User: How does this antibody Fv sit on its target, an acyl carrier protein from Bacillota?

Target: MTEEVILEKIIALIKKQRSRIDFDITEKTALKDDLGVDSIELVEFVINIEDEFGIDIPDEDVDGMVSMGDMLNYLVKRLNQS

Starting design: VH: QVQLQESGPGLVKPSETLSLTCTVSGFSLTLYPGHWVRQAPGKGLEWLGVISTSGRTSYNTPFTSRLTISVDTSKNQFSLKLSSVTAADTAVYYCARGLARALDHWGQGTLVTVSS VL: EIVLTQSPDFQSVTPKEKVTITCRASQSVGKLLHWYQQKPDQSPKLLIKHASTLESGIPSRFSGSGSGTDFTLTINSLEAEDAATYYCQQYYGTSVTFGQGTKLEIK

Backbone model:
């Protein structure tokens, strides 16, 4: 699965979770400052990612992510290592 | 097909160690955590613990001194060891796959009886 | 520890009736509350995840609702094969707990 396909799926999940997006979602989008305005939204976002891609993302791995690019690189690595 | 299968001795003597293995297929333990759950005859479900995809474990509090969960991803297996067993540890033992904080696939279960 | 208390413990029900089972958590679990069905001599089966999301292959007569501490499993128009024990389960922090179970029998 390519980074472009992964990003496309994540954008679709965010649109389902939130009724309004005021900005373009790119690899530079900040997970906390741009998407996870409060901690509940970030937790729900990560759980939706896990459910969509069939992957467990340990809390310590999430703690190391800053941007959408970090999440995308992480998912590419995890999904292609089987 | 996602499958999980418990294996191990069905009879264990008191004070010994209960040892079970869960063999999985149709998914990778590098992507999905493994859980152990048990059920005493006629009783409810009791969570024992989980091994995460990073290899870290979390155990239900009553079992922290007696329980070890381990994983061998090259064999598609994760295992349970419960030391110093008594008759109270007689139960059906299930392994299960975690995803998004739910347990979405379960093994068939194996009865372990603790008796002299 | 988060304690989950189900109600009722047991219910004898007539086919085609609506059945409601509740689960109350001792502290908030957000939406991290799941429902399982267990038939005699079988493994538990996931029915509903994240309070209200129906698992693939589960009949639409099953539904879930709630968040925080109060959750409900509903079976709309009960069928005979729904006779089973139902468990709620939470996984908010580092530990998992199950409710004590609700047994449904057919009258």
């Amino acid at each position: 699965m390519t980074e472009e396909v992964i990003l496309e799926k994540i954008i679709a999940l965010i649109k389902k979770q939130r009724s309004r997006i005021d900005f373009d979602i790119t690899e530079k989008t900040a997970l906390k400052d741009d998407l996870g305005v409060d901690s509940i939204e970030l937790v729900e976002f990560v759980i939706n990612i896990e459910d969509e891609f069939g992957i467990d993302i340990p809390d310590e791995d999430v703690d190391g992510m800053v941007s959408m690019g970090d999440m995308l690189n992480y998912l590419v690595k995890r999904l292609n290592q089987s | 097909q996602v499958q999980l299968q418990e294996s191990g001795p069905g009879l264990v003597k008191p004070s010994e160690t209960l040892s079970l293995t869960c063999t999985v297929s149709g998914f990778s333990l590098t992507l999905y955590p493994g859980h152990w759950v048990r059920q005493a005859p006629g009783k409810g479900l009791e969570w024992l613990g989980v091994i995460s995809t990073s290899g870290r474990t979390s155990y239900n509090t009553p079992f922290t001194s007696r329980l070890t969960i381990s994983v061998d991803t090259s064999k598609n297996q994760f295992s349970l060891k419960l030391s110093s067993v008594t008759a109270a540890d007689t139960a059906v033992y299930y392994c299960a796959r975690g995803l998004a904080r739910a347990l979405d696939h379960w093994g068939q279960g194996t009865l372990v009886t603790v008796s002299s | 520890e988060i304690v989950l208390t189900q109600s009722p413990d047991f219910q004898s029900v007539t086919p085609k009736e609506k059945v409601t089972i509740t689960c109350r958590a001792s502290q908030s679990v957000g939406k991290l509350l799941h429902w399982y069905q267990q038939k005699p001599d079988q493994s538990p089966k996931l029915l509903i995840k994240h309070a209200s999301t129906l698992e693939s292959g589960i009949p639409s007569r099953f539904s879930g609702s709630g968040s925080g501490t109060d959750f409900t499993l509903t079976i709309n128009s009960l069928e005979a094969e729904d006779a089973a024990t139902y468990y709620c389960q939470q996984y908010y922090g580092t530990s998992v707990t199950f409710g004590q179970g609700t047994k449904l029998e057919i009258k």

Advisor: The complexes are modelled, so every structure and binding outcome here is a prediction, not a measurement. H: and L: mark the binder's heavy and light chains, target residues have no prefix, and numbering is sequential along each chain.

The heavy chain covers the target's Gly54 to Pro58 loop, with H:Leu31 pairing backbone to backbone with Asp56. L:Leu32 and L:His50 rest against Ile47 on a helix, and basic side chains meet Asp51, Asp59 and Glu60. This design is the baseline until a candidate improves on it.

User: H:Gly98, in CDR-H3, has no steady target contact. Does H:p.Gly98Asn make the binder less effective?

Advisor: No, it is predicted to be more effective, and becomes the baseline. The asparagine only grazes Asp56, so contacts hardly explain the gain. Replacing a flexible glycine may steady the loop.

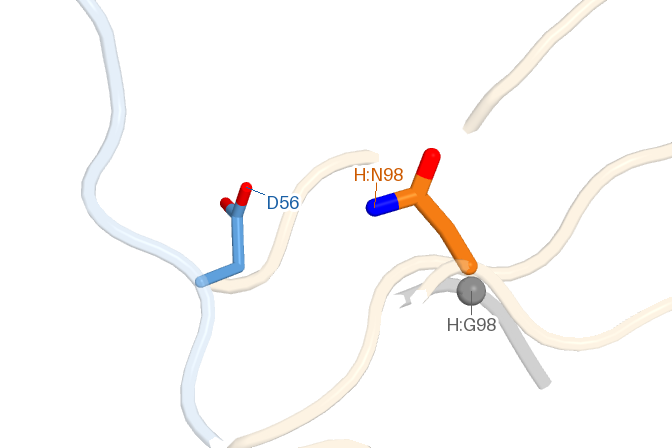
H:p.Gly98Asn beside Asp56, with the old side chain gray, the new one orange and target residues blue. The close-ups each come from a single predicted structure, whose polar contacts are dashed; the description keeps to bonds found in a majority of the models.

User: H:Tyr32, in CDR-H1, lies against Gly54 and hydrogen-bonds to its backbone. How would you categorise H:p.Tyr32Ala?

Advisor: As affinity-reducing in the prediction. Alanine merely brushes Asp56, although H:Leu99 gains contact with Ile55. A methyl group cannot donate the hydrogen bond to Gly54, which probably explains the loss.

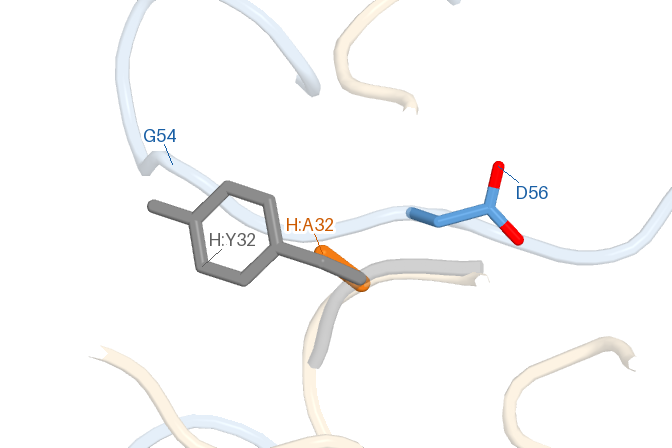
H:p.Tyr32Ala with Gly54 and Asp56.

User: Would H:p.Tyr32His, at that same Gly54 contact, make binding worse or better?

Advisor: Neither, as modelled, so tyrosine stays. Histidine gives up the packing but keeps the hydrogen bond, suggesting that the bond matters more.

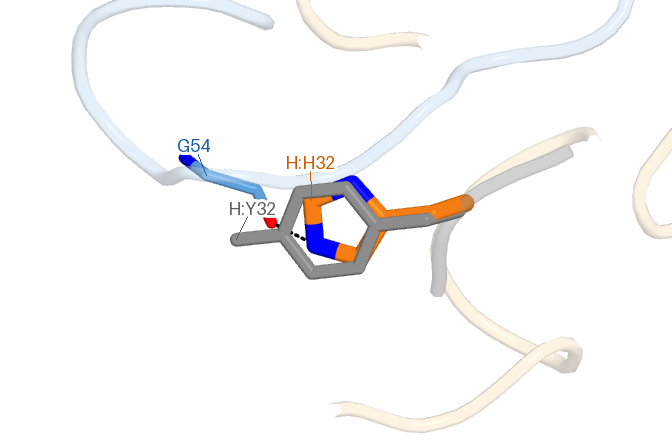
H:p.Tyr32His beside Gly54.

User: The framework residue L:Lys49 forms a salt bridge with Asp51. Does L:p.Lys49His retain less affinity than the baseline?

Advisor: Yes, far less is predicted, and no reliable pose emerges. Histidine is shorter and mostly uncharged, so it probably cannot replace lysine opposite the carboxylate.

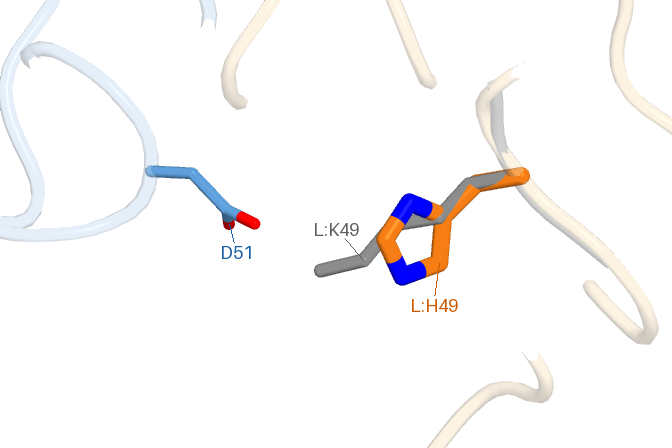
L:p.Lys49His laid onto the baseline's pose, beside Asp51.

User: In CDR-H2, H:Thr53 now skims Asp56, Pro58 and Arg78, while H:Arg56 lies against Glu60 in a salt bridge. How does H:p.Thr53Ser/H:p.Arg56Tyr rank against the baseline?

Advisor: The baseline is expected to bind far more strongly. The candidate cannot be placed with confidence. Losing the charge pair is a plausible cause, but neither change is tried alone.

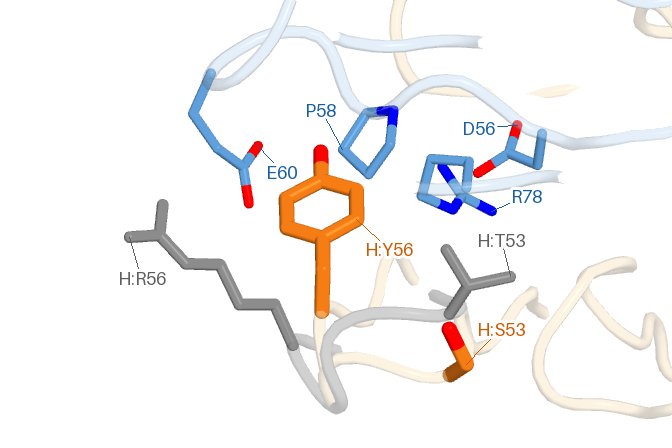
H:p.Thr53Ser/H:p.Arg56Tyr with Asp56, Pro58, Glu60 and Arg78.

User: L:Lys31, in CDR-L1, rests on Glu44. Does L:p.Lys31His render the binder less effective?

Advisor: No, it is predicted to be about equally effective, and lysine stays. Histidine keeps the contact and adds backbone and side-chain hydrogen bonds to Glu44, which may only replace bonds to water.

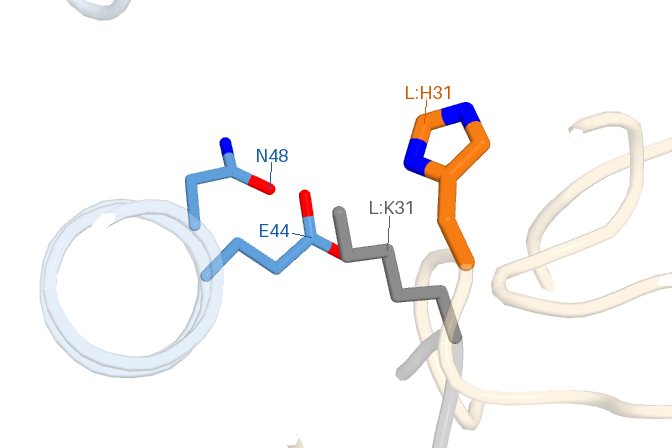
L:p.Lys31His with Glu44 and Asn48.

User: Its neighbour L:Leu32 touches Ile47. Is L:p.Leu32Ile affinity-enhancing, reducing or neutral?

Advisor: Neutral by prediction, so it is not kept. Isoleucine touches Val43, Glu44 and Ile47. The L:Lys31 backbone also bonds to Glu44, and L:Tyr92 reaches Ser39 and Ile40. Despite these extra contacts, either aliphatic side chain seems adequate on this helix.

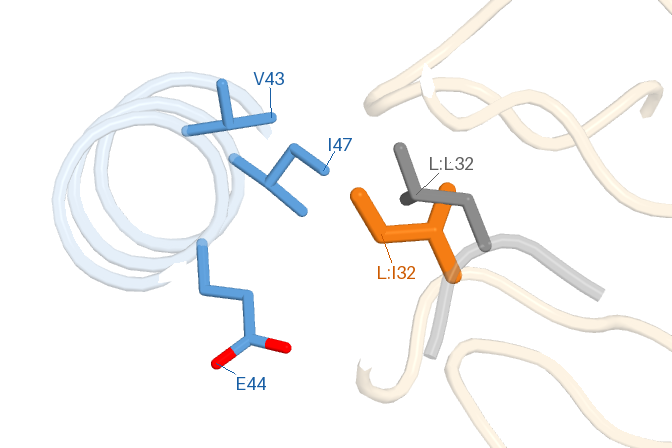
L:p.Leu32Ile with Val43, Glu44 and Ile47.

User: H:Arg101, in CDR-H3, leans on Ile47 and forms a salt bridge with Asp59. Would H:p.Arg101Ser bind worse or better?

Advisor: Far worse, according to the prediction. It has no dependable pose to inspect, but serine may be too small to fill this part of the interface or support the loop.

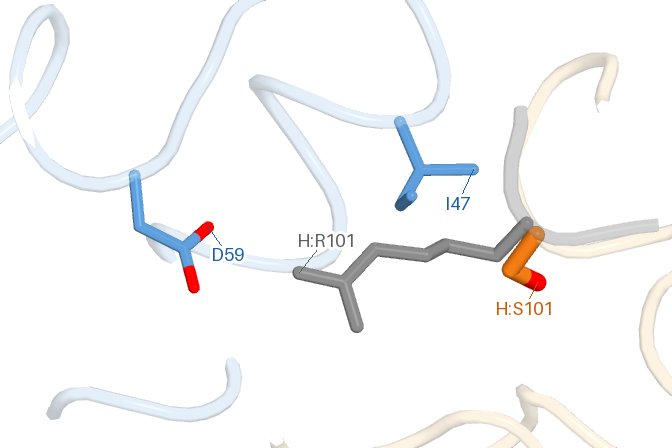
H:p.Arg101Ser laid onto the baseline's pose, with Ile47 and Asp59.

User: H:Ser54, in CDR-H2, hydrogen-bonds to Glu60. Does H:p.Ser54Asn retain less affinity than the baseline?

Advisor: No, its computed affinity is higher, and the change is carried forward. Asparagine also bonds to Glu60. Its longer amide may meet the carboxylate more comfortably, though the contacts alone do not explain the gain.

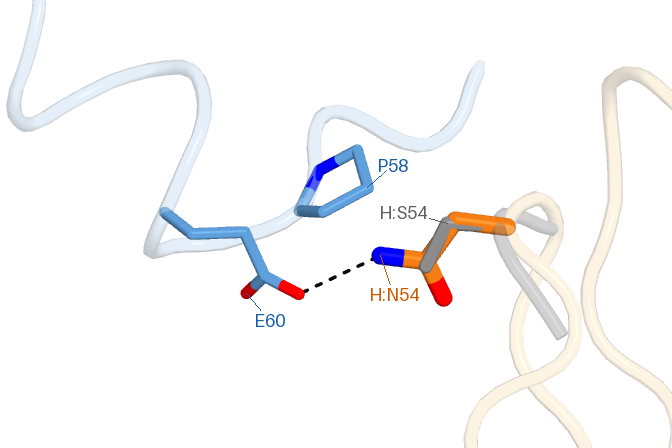
H:p.Ser54Asn with Pro58 and Glu60.

User: H:Tyr32 holds Gly54, and H:Ala100 in CDR-H3 sits against Asp51. Which binds more strongly, H:p.Tyr32Ile/H:p.Ala100Met or the baseline?

Advisor: The baseline, by a large predicted margin. The candidate finds no convincing placement. Isoleucine's side chain cannot hydrogen-bond to Gly54 and methionine may crowd the helix, so either or both could be responsible.

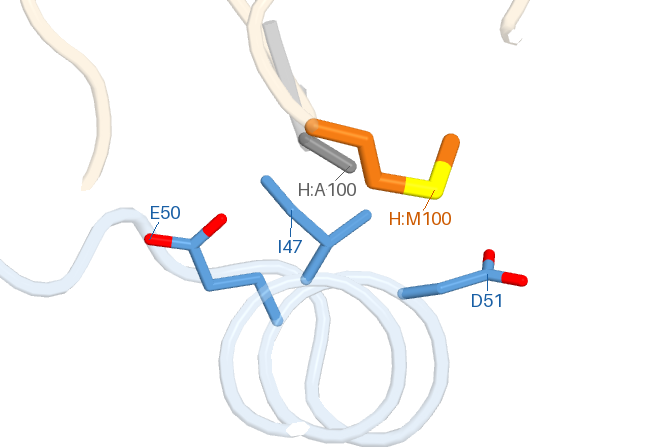
H:p.Ala100Met with Ile47, Glu50 and Asp51.

User: The H:Thr30 backbone bonds to Arg78, close to where H:Tyr32 meets Gly54. Does H:p.Thr30Pro/H:p.Tyr32His make the binder less effective?

Advisor: Yes, less effective in the model. Proline scarcely reaches Arg78, while histidine bonds to the Gly54 backbone and Asp56. Added packing elsewhere, on Ile55, Glu50 and Glu44, does not compensate. Histidine alone is neutral on an earlier baseline, so suspicion falls on proline and the lost Arg78 bond.

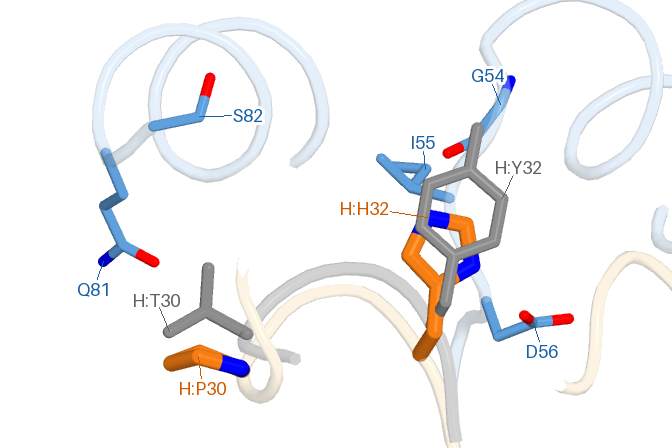
H:p.Thr30Pro/H:p.Tyr32His with Gly54, Ile55, Asp56, Gln81 and Ser82.

User: H:Pro33, in CDR-H1, rests against Asp56. Which category fits H:p.Pro33Lys?

Advisor: Affinity-reducing, as computed. Yet lysine keeps the contact and adds a backbone hydrogen bond to Asp56, while CDR-H3 gains contacts with Asp56, Ile55 and Glu50. These do not explain the loss. Confining a flexible, charged side chain here may be costly.

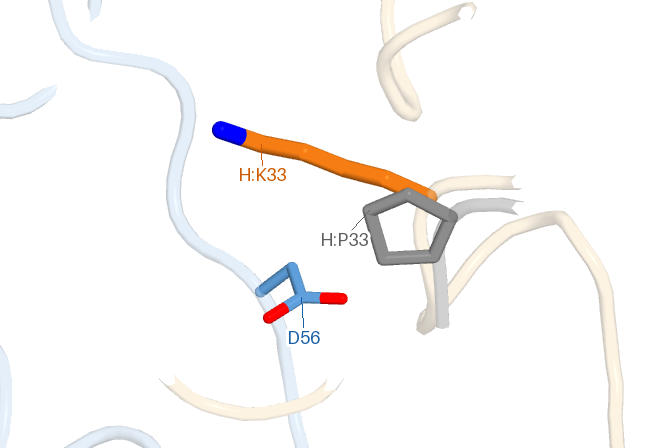
H:p.Pro33Lys beside Asp56.

User: Given H:Arg101's contacts with Ile47 and Asp59, would H:p.Arg101His make binding worse or better?

Advisor: Neither is predicted, and arginine stays. Histidine loses the salt bridge but still covers Ile47, and H:Ala100 gains contact with Glu50. Set beside serine, this suggests that bulk matters more than charge.

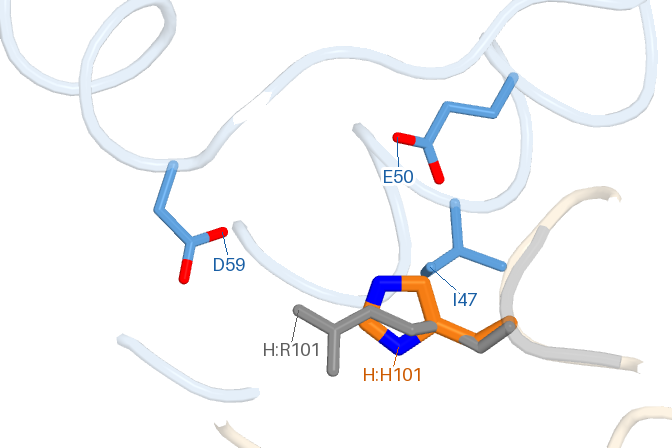
H:p.Arg101His with Ile47, Glu50 and Asp59.

User: H:Pro33 touches Asp56, while L:Tyr92 in CDR-L3 has no lasting contact. Does H:p.Pro33Tyr/L:p.Tyr92Leu retain less affinity than the baseline?

Advisor: No, it is predicted to hold more, and both changes join the baseline. H:Tyr33 lies over Asp56 and Pro58, bonds through its backbone to Asp56, and hydrogen-bonds to the Ile57 backbone. L:Leu92 meets Ile40 and Val43. H:Asn98 also bonds to Asp56, and H:Leu99 touches Ile55. Fuller loop coverage and hydrophobic packing on the helix could each help, but their shares cannot be separated.

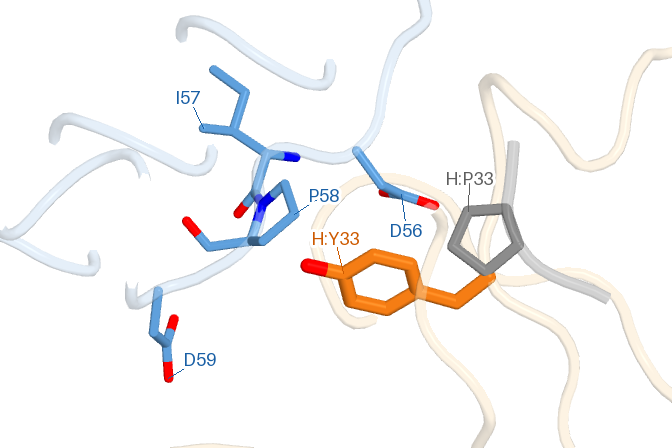
H:p.Pro33Tyr with Asp56, Ile57, Pro58 and Asp59.

User: H:Tyr32 still holds Gly54, and H:Arg101 now touches Val43 as well as Ile47 and Asp59. Which ranks as stronger, H:p.Tyr32Asn/H:p.Arg101His or the baseline?

Advisor: Neither. Their predicted binding looks equivalent, so the baseline stands. Asparagine bonds to the Gly54 backbone and Asp56, while histidine only brushes Glu50 and Asp56. Contacts elsewhere with Ile47, Glu44 and Val43 are lost. A hydrogen-bond donor again seems sufficient at H:32, and no particular contact of H:101 appears essential.

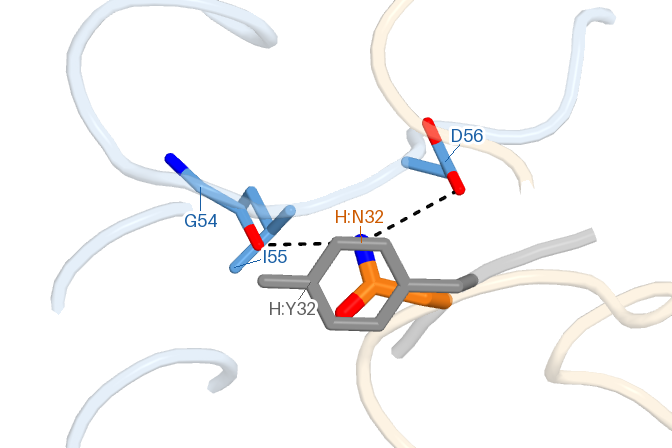
H:p.Tyr32Asn with Gly54, Ile55 and Asp56.

User: Which design comes out best overall?

Advisor: The one carrying H:p.Pro33Tyr/H:p.Ser54Asn/H:p.Gly98Asn/L:p.Tyr92Leu. It is predicted to bind far better than the start, with a confidently modelled interface.

Its sequence: VH: QVQLQESGPGLVKPSETLSLTCTVSGFSLTLYYGHWVRQAPGKGLEWLGVISTNGRTSYNTPFTSRLTISVDTSKNQFSLKLSSVTAADTAVYYCARNLARALDHWGQGTLVTVSS VL: EIVLTQSPDFQSVTPKEKVTITCRASQSVGKLLHWYQQKPDQSPKLLIKHASTLESGIPSRFSGSGSGTDFTLTINSLEAEDAATYYCQQYLGTSVTFGQGTKLEIK

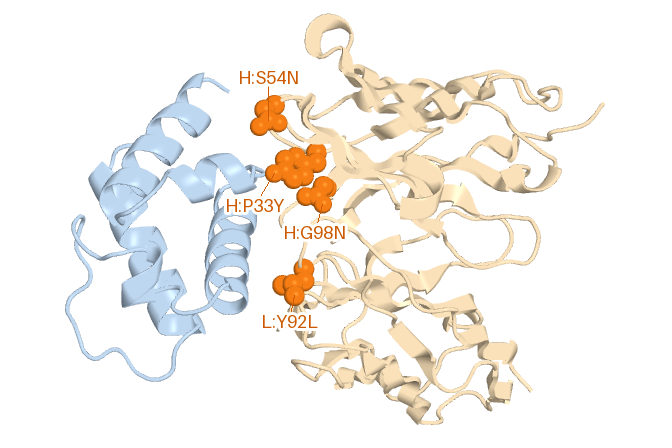
The whole final complex, with the target pale blue, the binder pale orange and side chains that differ from the start as orange spheres.

User: What does this target want from a binder?

Advisor: The predictions favor hydrogen bonds along the Gly54 to Pro58 loop: backbone pairing from H:Leu31, a donor such as tyrosine, histidine or asparagine at H:32, and asparagine at H:98. They favor H:Tyr33 over that loop together with L:Leu92 on the helix, where leucine or isoleucine at L:32 covers Val43 and Ile47. Opposite the acidic residues, they favor L:Lys49 at Asp51, and H:Asn54 with H:Arg56 at Glu60. H:101 appears to need a sizeable side chain, though not necessarily a charged one.

They disfavor alanine at H:32, lysine at H:33, serine at H:101 and histidine at L:49. Proline at H:30, isoleucine at H:32, tyrosine at H:56 and methionine at H:100 are suspect, but only from paired changes. Extra contacts alone do not ensure better predicted binding.